The target is a glutaredoxin domain-containing protein from Bacillota.

Target sequence: MQTRIADRKKFFKRKELHMKVVMYGTKACPDCVEAEEILKEKGIQYLYMEFSDNIGYLKRFLTLRDTNPIFDEVKENHWVGVPCFQFQDGSLSLDIDEVVKRAEEEA

Starting binder sequence: SEEERAIRELRRLIKEGKLDEATELILLILKKAFMNGGKPSPRMVRVIDRLLDVIVKEQGMDPDREEEERVLLKQ

A model of the two together, with the target as the first chain:
Amino acid sequence: MQTRIADRKKFFKRKELHMKVVMYGTKACPDCVEAEEILKEKGIQYLYMEFSDNIGYLKRFLTLRDTNPIFDEVKENHWVGVPCFQFQDGSLSLDIDEVVKRAEEEA
Amino acid sequence: SEEERAIRELRRLIKEGKLDEATELILLILKKAFMNGGKPSPRMVRVIDRLLDVIVKEQGMDPDREEEERVLLKQ
Repeated sequence: MQTRIADRKKFFKRKELHMKVVMYGTKACPDCVEAEEILKEKGIQYLYMEFSDNIGYLKRFLTLRDTNPIFDEVKENHWVGVPCFQFQDGSLSLDIDEVVKRAEEEA
Repeated sequence: SEEERAIRELRRLIKEGKLDEATELILLILKKAFMNGGKPSPRMVRVIDRLLDVIVKEQGMDPDREEEERVLLKQ
């Protein structure tokens, strides 16, 4: 019974995108909350490195922030730089719309 | 200043071995940066980054989570 209901909702969500991303962020960041909702809605698979789950994820994020030029504008504007997405080829994006666009193009 | 007070408290907590409390304060600093339109200064970010080295070393990193990230990116 419960399996049948879940299967019907899965059929309603026909868009299955196979692109996988790593997301760095935290639930205290409204843009991160919204970005996670978008990833779920679009069916994009992701691994969430949420800072409050393990503060070591913040350390890893800060290493990326210190070593990648995509954060130059972030540092100039004194933003934290989350959400931050890492694609399977290792490249980074700070723009959820770019993530969605790439996932749709790959599909 | 409030920033200097927060940095002193962070350093005190770490020196006293209160790493869970230091972690909570770091998360609070980030929350204030997001909720009040405040932005952490470059100095605050640098201090947090250095103190995270201590916290991560003392509590260890989870190698399985790091390996999971590598597996995800390699698929």

All structures and binding outcomes described here are computational predictions, not measurements.

The first variant is Lys74Asn, and the predicted verdict is a gain. Position 74 lies near the end of the binder's fourth helix, and neither the lysine nor the asparagine holds a steady contact with the target. The mutation removes a positive charge and shortens the side chain, but the contacts do not explain why that helps. Asn74 is carried forward into the baseline.

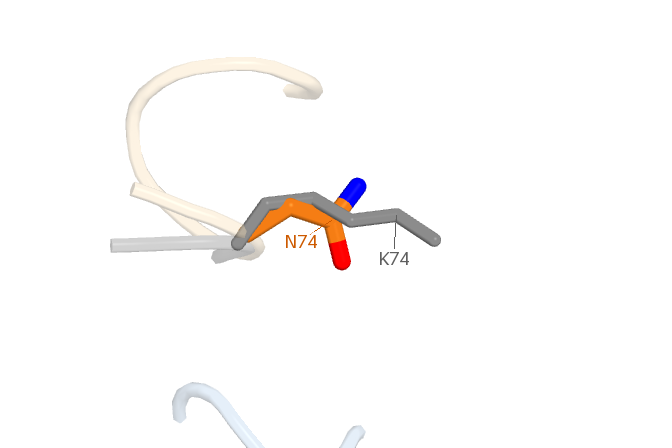
Lys74Asn, with the old side chain in gray and the new one in orange; target residues, otherwise blue, are too distant to appear. Only one of the repeated predictions is pictured each time, with dashes for its possible hydrogen bonds; the text goes by what most predictions agree on, which may be fewer bonds.

The Val56Asn variant is predicted to be a far worse binder than the baseline. Val56, in the binder's third helix, rests against target Lys59, and with asparagine there the binder finds no reliable placement. Much of a lysine side chain is hydrocarbon, which probably suits a small nonpolar neighbor better than an amide. Valine stays.

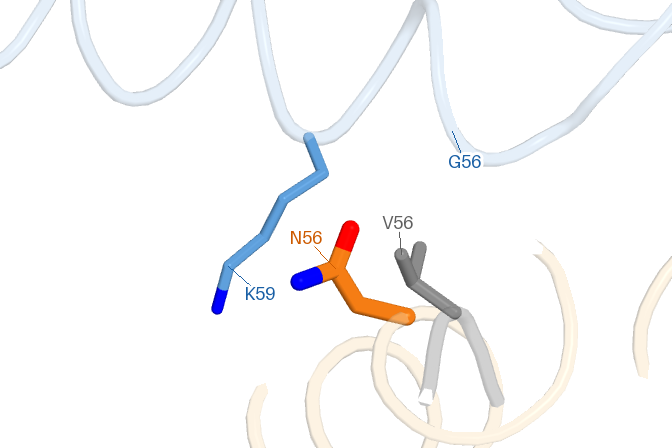
Val56Asn beside target Gly56 and Lys59.

When Val56Leu is modeled, the complex is strongly destabilized. Leucine still reaches target Lys59 and also touches target Gly56. Elsewhere, however, binder Met61 comes off that glycine, and binder Arg65 and Glu69 lose their hydrogen bonds to target Tyr57 and Tyr24, respectively. Taken with the asparagine result, this suggests that the position needs valine's compact shape as well as its nonpolar character.

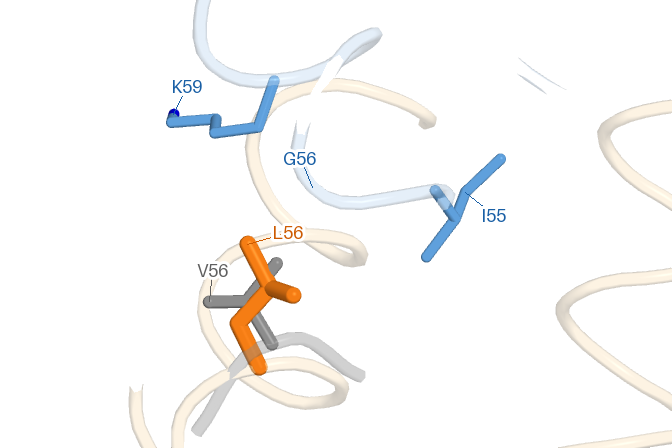
Val56Leu with target Ile55, Gly56 and Lys59.

With Arg43Lys, predicted binding holds steady. Neither side chain at this third-helix position engages the target consistently, and the positive charge is conserved, so there is little reason to expect a difference. The baseline keeps Arg43.

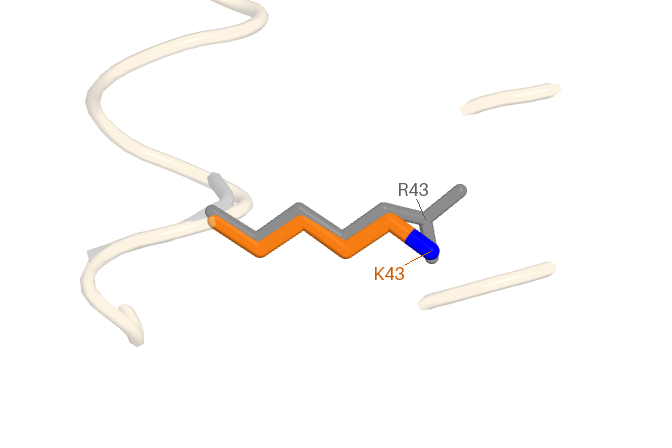
Arg43Lys, with no target residue near enough to show.

For Ile48Met, the computed verdict is a large loss. Ile48, in the third helix, only grazes target Leu58 and Leu62, and methionine makes no lasting contact at all. Binder Asp49 also leaves target Leu62, binder Met61 leaves target Gly56, and the hydrogen bond from binder Arg65 to target Tyr57 disappears. The branched isoleucine may support the helix's position in a way that flexible methionine cannot, and it is retained.

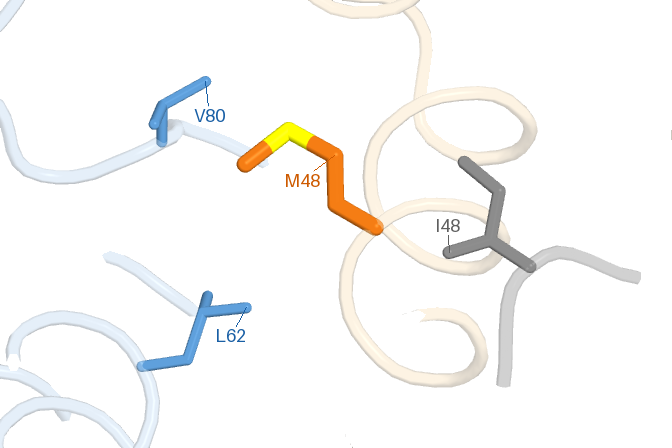
Ile48Met near target Leu62 and Val80, with the old binder superposed on the new pose.

The Phe34Trp variant is expected to bind much less well than the baseline. Phe34, in the second helix, sits against a patch formed by target Thr26, Ala28, Cys29, Val80 and Val82. With tryptophan, no well-defined complex emerges. Both residues are aromatic, so the likely problem is that the larger indole does not fit a site that accommodates a phenyl ring. Phe34 stays.

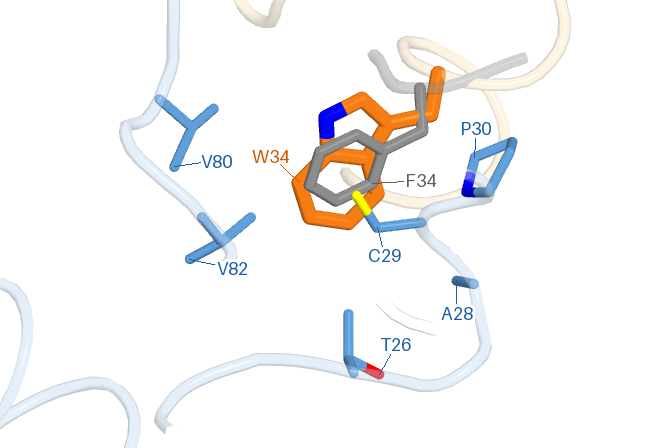
Phe34Trp among target Thr26, Ala28, Cys29, Pro30, Val80 and Val82.

Modeling Val45Lys gives a greatly destabilized complex. Val45, in the third helix, lightly brushes target Leu62 and Arg65, whereas the lysine variant cannot be placed with any certainty. A long, positively charged side chain is plausibly a poor neighbor for both a leucine and an arginine. The baseline is unchanged.

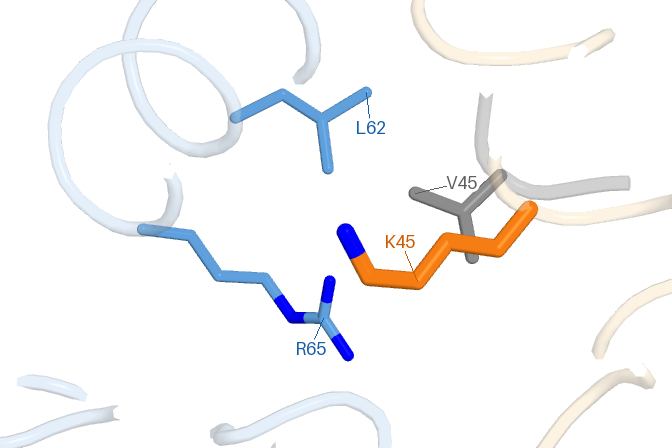
Val45Lys near target Leu62 and Arg65, with the variant superposed on the earlier design's pose.

With Lys31Met, predicted binding weakens sharply. Lys31, in the second helix, lies against target Ala28, and methionine leaves the binding mode unresolved. Methionine might seem a fair substitute for the hydrocarbon part of lysine, so this contact alone does not explain the result. The charge may matter, although no salt bridge to the target is seen. Lysine is kept.

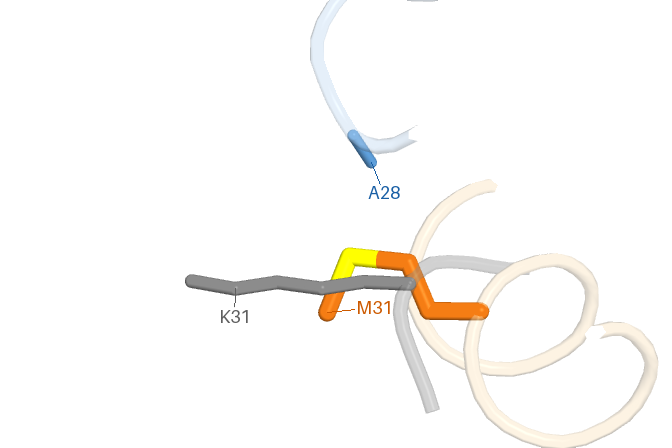
Lys31Met next to target Ala28.

Val45Asp comes out as a predicted loss. Where valine only skims target Leu62 and Arg65, aspartate forms a salt bridge with that arginine. The neighboring binder loop changes its contacts too: Lys39 gains a backbone hydrogen bond with target His78 and touches target Val80, but comes close to the like charge of target Arg65. Meanwhile, binder Pro40 and Pro42 lose their contacts with target Val80 and His78, respectively. A negative charge is tolerated better than a positive one here, but the salt bridge apparently does not repay the disturbance, and valine remains.

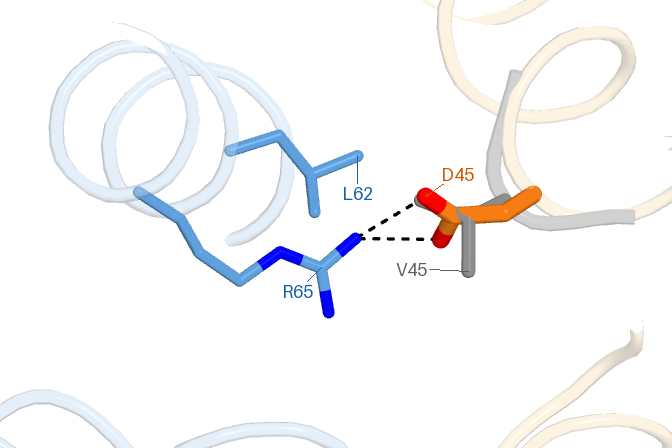
Val45Asp with target Leu62 and Arg65.

The Thr23Met variant is a far poorer predicted binder than the baseline. Thr23, in the second helix, meets target Ile55, and the methionine variant settles into no convincing pose. A nonpolar side chain should suit isoleucine chemically, which suggests that methionine has the wrong size or shape for the space. Threonine stays.

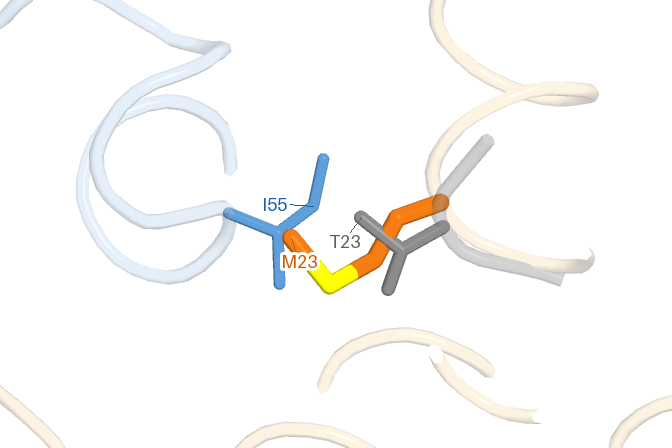
Thr23Met beside target Ile55.

When Leu73Asn is modeled, the complex loses a great deal of stability. Leu73, in the fourth helix, contacts Val22 on a target strand, while asparagine merely grazes target Gln88. Binder Pro63 now meets target Tyr57 and Arg60, and binder Asp49 gains a backbone hydrogen bond to target Lys59. However, binder Met61 leaves target Gly56, and binder Arg65 loses both its packing and its hydrogen bond with target Tyr57. Removing a hydrophobic anchor probably lets this helix slip, and the mutation is not carried forward.

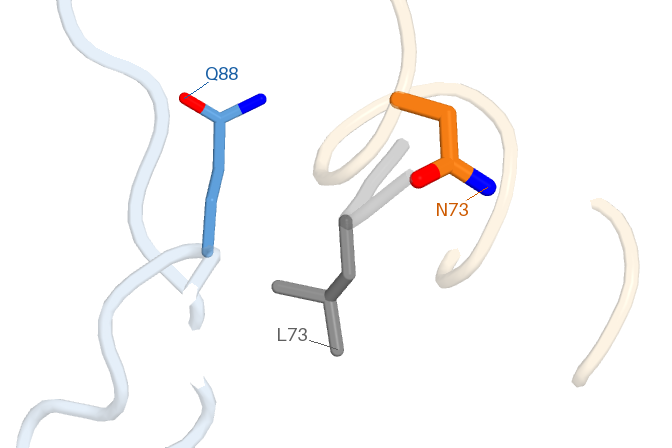
Leu73Asn near target Gln88, with the old binder overlaid on the new pose.

With Leu72Ile, computed binding is essentially unchanged. Leu72, also in the fourth helix, touches target Lys20, Val22 and Leu47 and makes a backbone hydrogen bond to target Gln88. Isoleucine preserves all of this except the Val22 contact. Binder Glu68 picks up target Leu47, while binder Arg65 loses its hydrogen bond to target Tyr57. Either aliphatic isomer seems adequate, and the baseline keeps leucine.

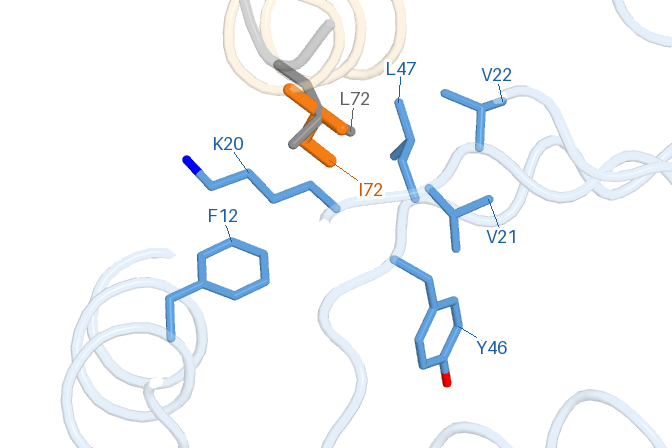
Leu72Ile among target Phe12, Lys20, Val21, Val22, Tyr46 and Leu47.

The prediction for Leu27Thr is a heavy loss. Leu27 projects from the second helix onto target Phe51, Ser52 and Ile55, and threonine yields no trustworthy arrangement of the two chains. Being shorter and more polar, it presumably cannot cover this largely hydrophobic surface, and it is also a poorer helix former. Leu27 is retained.

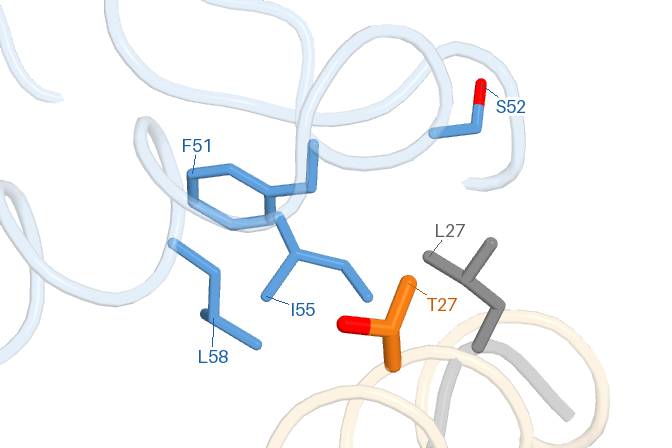
Leu27Thr with target Phe51, Ser52, Ile55 and Leu58.

The Thr23Asp variant is predicted to bind far more weakly than the baseline. Aspartate touches target Ile55 just as threonine does. The hydrogen bond from binder Arg65 to target Tyr57 is lost, but Leu72Ile loses it without penalty, so that is an unlikely explanation. More plausibly, a carboxylate is costly to hold against a nonpolar side chain. Together with the methionine result, this points to a need for something small and uncharged, and Thr23 stays.

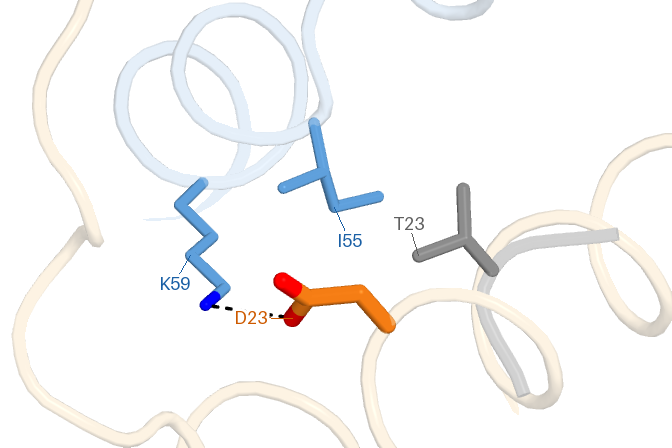
Thr23Asp near target Ile55 and Lys59.

When Pro40Ile is modeled, the complex is stabilized. Position 40 lies in the loop between the binder's second and third helices. Isoleucine keeps proline's contact with target Val80 and adds a backbone-to-backbone hydrogen bond with target His78. Proline has no amide hydrogen and restricts the backbone, so replacing it may let the two loops pair more closely. Binder Val45 now rests against target Arg65, binder Met61 moves from target Gly56 to Ile55, and binder Pro63 takes over from binder Arg65 on target Tyr57. Ile40 joins Asn74 in the baseline.

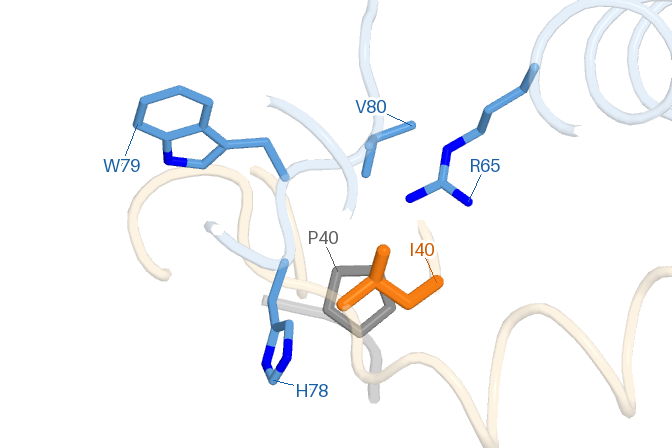
Pro40Ile with target Arg65, His78, Trp79 and Val80.

With Glu67Val, predicted binding improves. Glu67, in the fourth helix, makes only glancing contact with target Leu47, whereas valine nestles against target Met49, Tyr57 and Arg60. The methionine, the aromatic ring and the arginine's hydrocarbon stem probably offer a good seat for a small nonpolar group. Nearby, binder Pro63 shifts from target Tyr57 to Lys59, binder Glu66 hydrogen bonds to target Asn54, and binder Arg70 hydrogen bonds to the backbone of target Tyr48. Val67 enters the baseline.

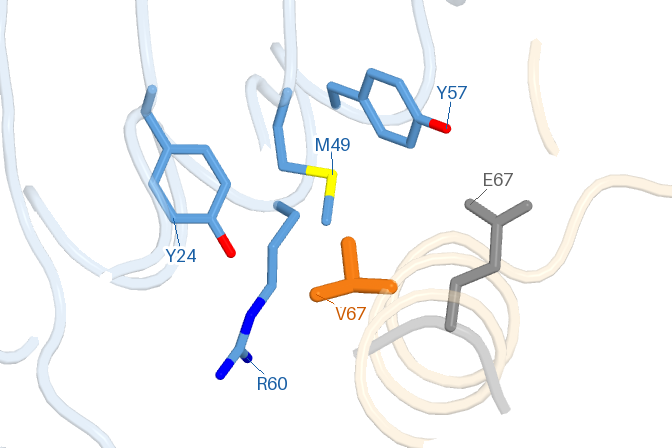
Glu67Val among target Tyr24, Met49, Tyr57 and Arg60, with the old binder superposed on the new pose.

The best-ranked design of the series is Pro40Ile+Glu67Val+Lys74Asn, which has a confidently modeled interface and is predicted to bind far better than the start.

Its sequence is: SEEERAIRELRRLIKEGKLDEATELILLILKKAFMNGGKISPRMVRVIDRLLDVIVKEQGMDPDREVEERVLLNQ

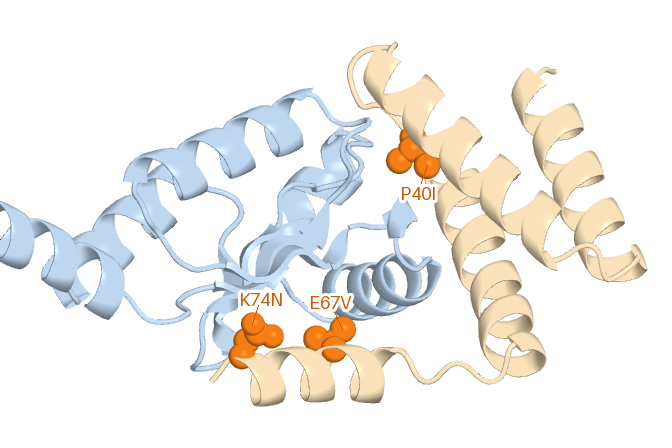
The whole final complex, with the target in pale blue, the binder in pale orange and the side chains that differ from the start as orange spheres.

For this target, the predictions favor a closely fitted, largely nonpolar face on the binder's second helix. That means a small, uncharged Thr23 against target Ile55, Leu27 across target Phe51 and Ile55, and Phe34 on the patch around target Cys29 and Val80. Binder Lys31 is preferred to methionine, for reasons that remain unclear. On the third helix, they favor compact, branched side chains at Val45, Ile48 and Val56. Binder Leu30 and Leu52 cover target Leu58, and binder Asp49 and Asp53 form salt bridges with target Lys59, although no variant tests these positions.

The predictions also favor a loop whose backbone can hydrogen bond to target His78 and Val80, as it does with Ile40 in place, and a small hydrophobic residue at binder position 67 facing target Met49 and Tyr57. The rest of the fourth helix depends on context. Binder Leu73 matters in the earlier pose, but in the final model neither it nor Leu72 is among the contacts, and binder Val71 and Asn74 lie against target Leu47.

What the predictions disfavor is extra bulk at binder positions 23, 34 and 56, charge at 23 or 45, polar replacements at 27 and 56, and methionine at 48. Even a lightly touching residue can be hard to replace, and a new contact is worth judging alongside whatever it displaces.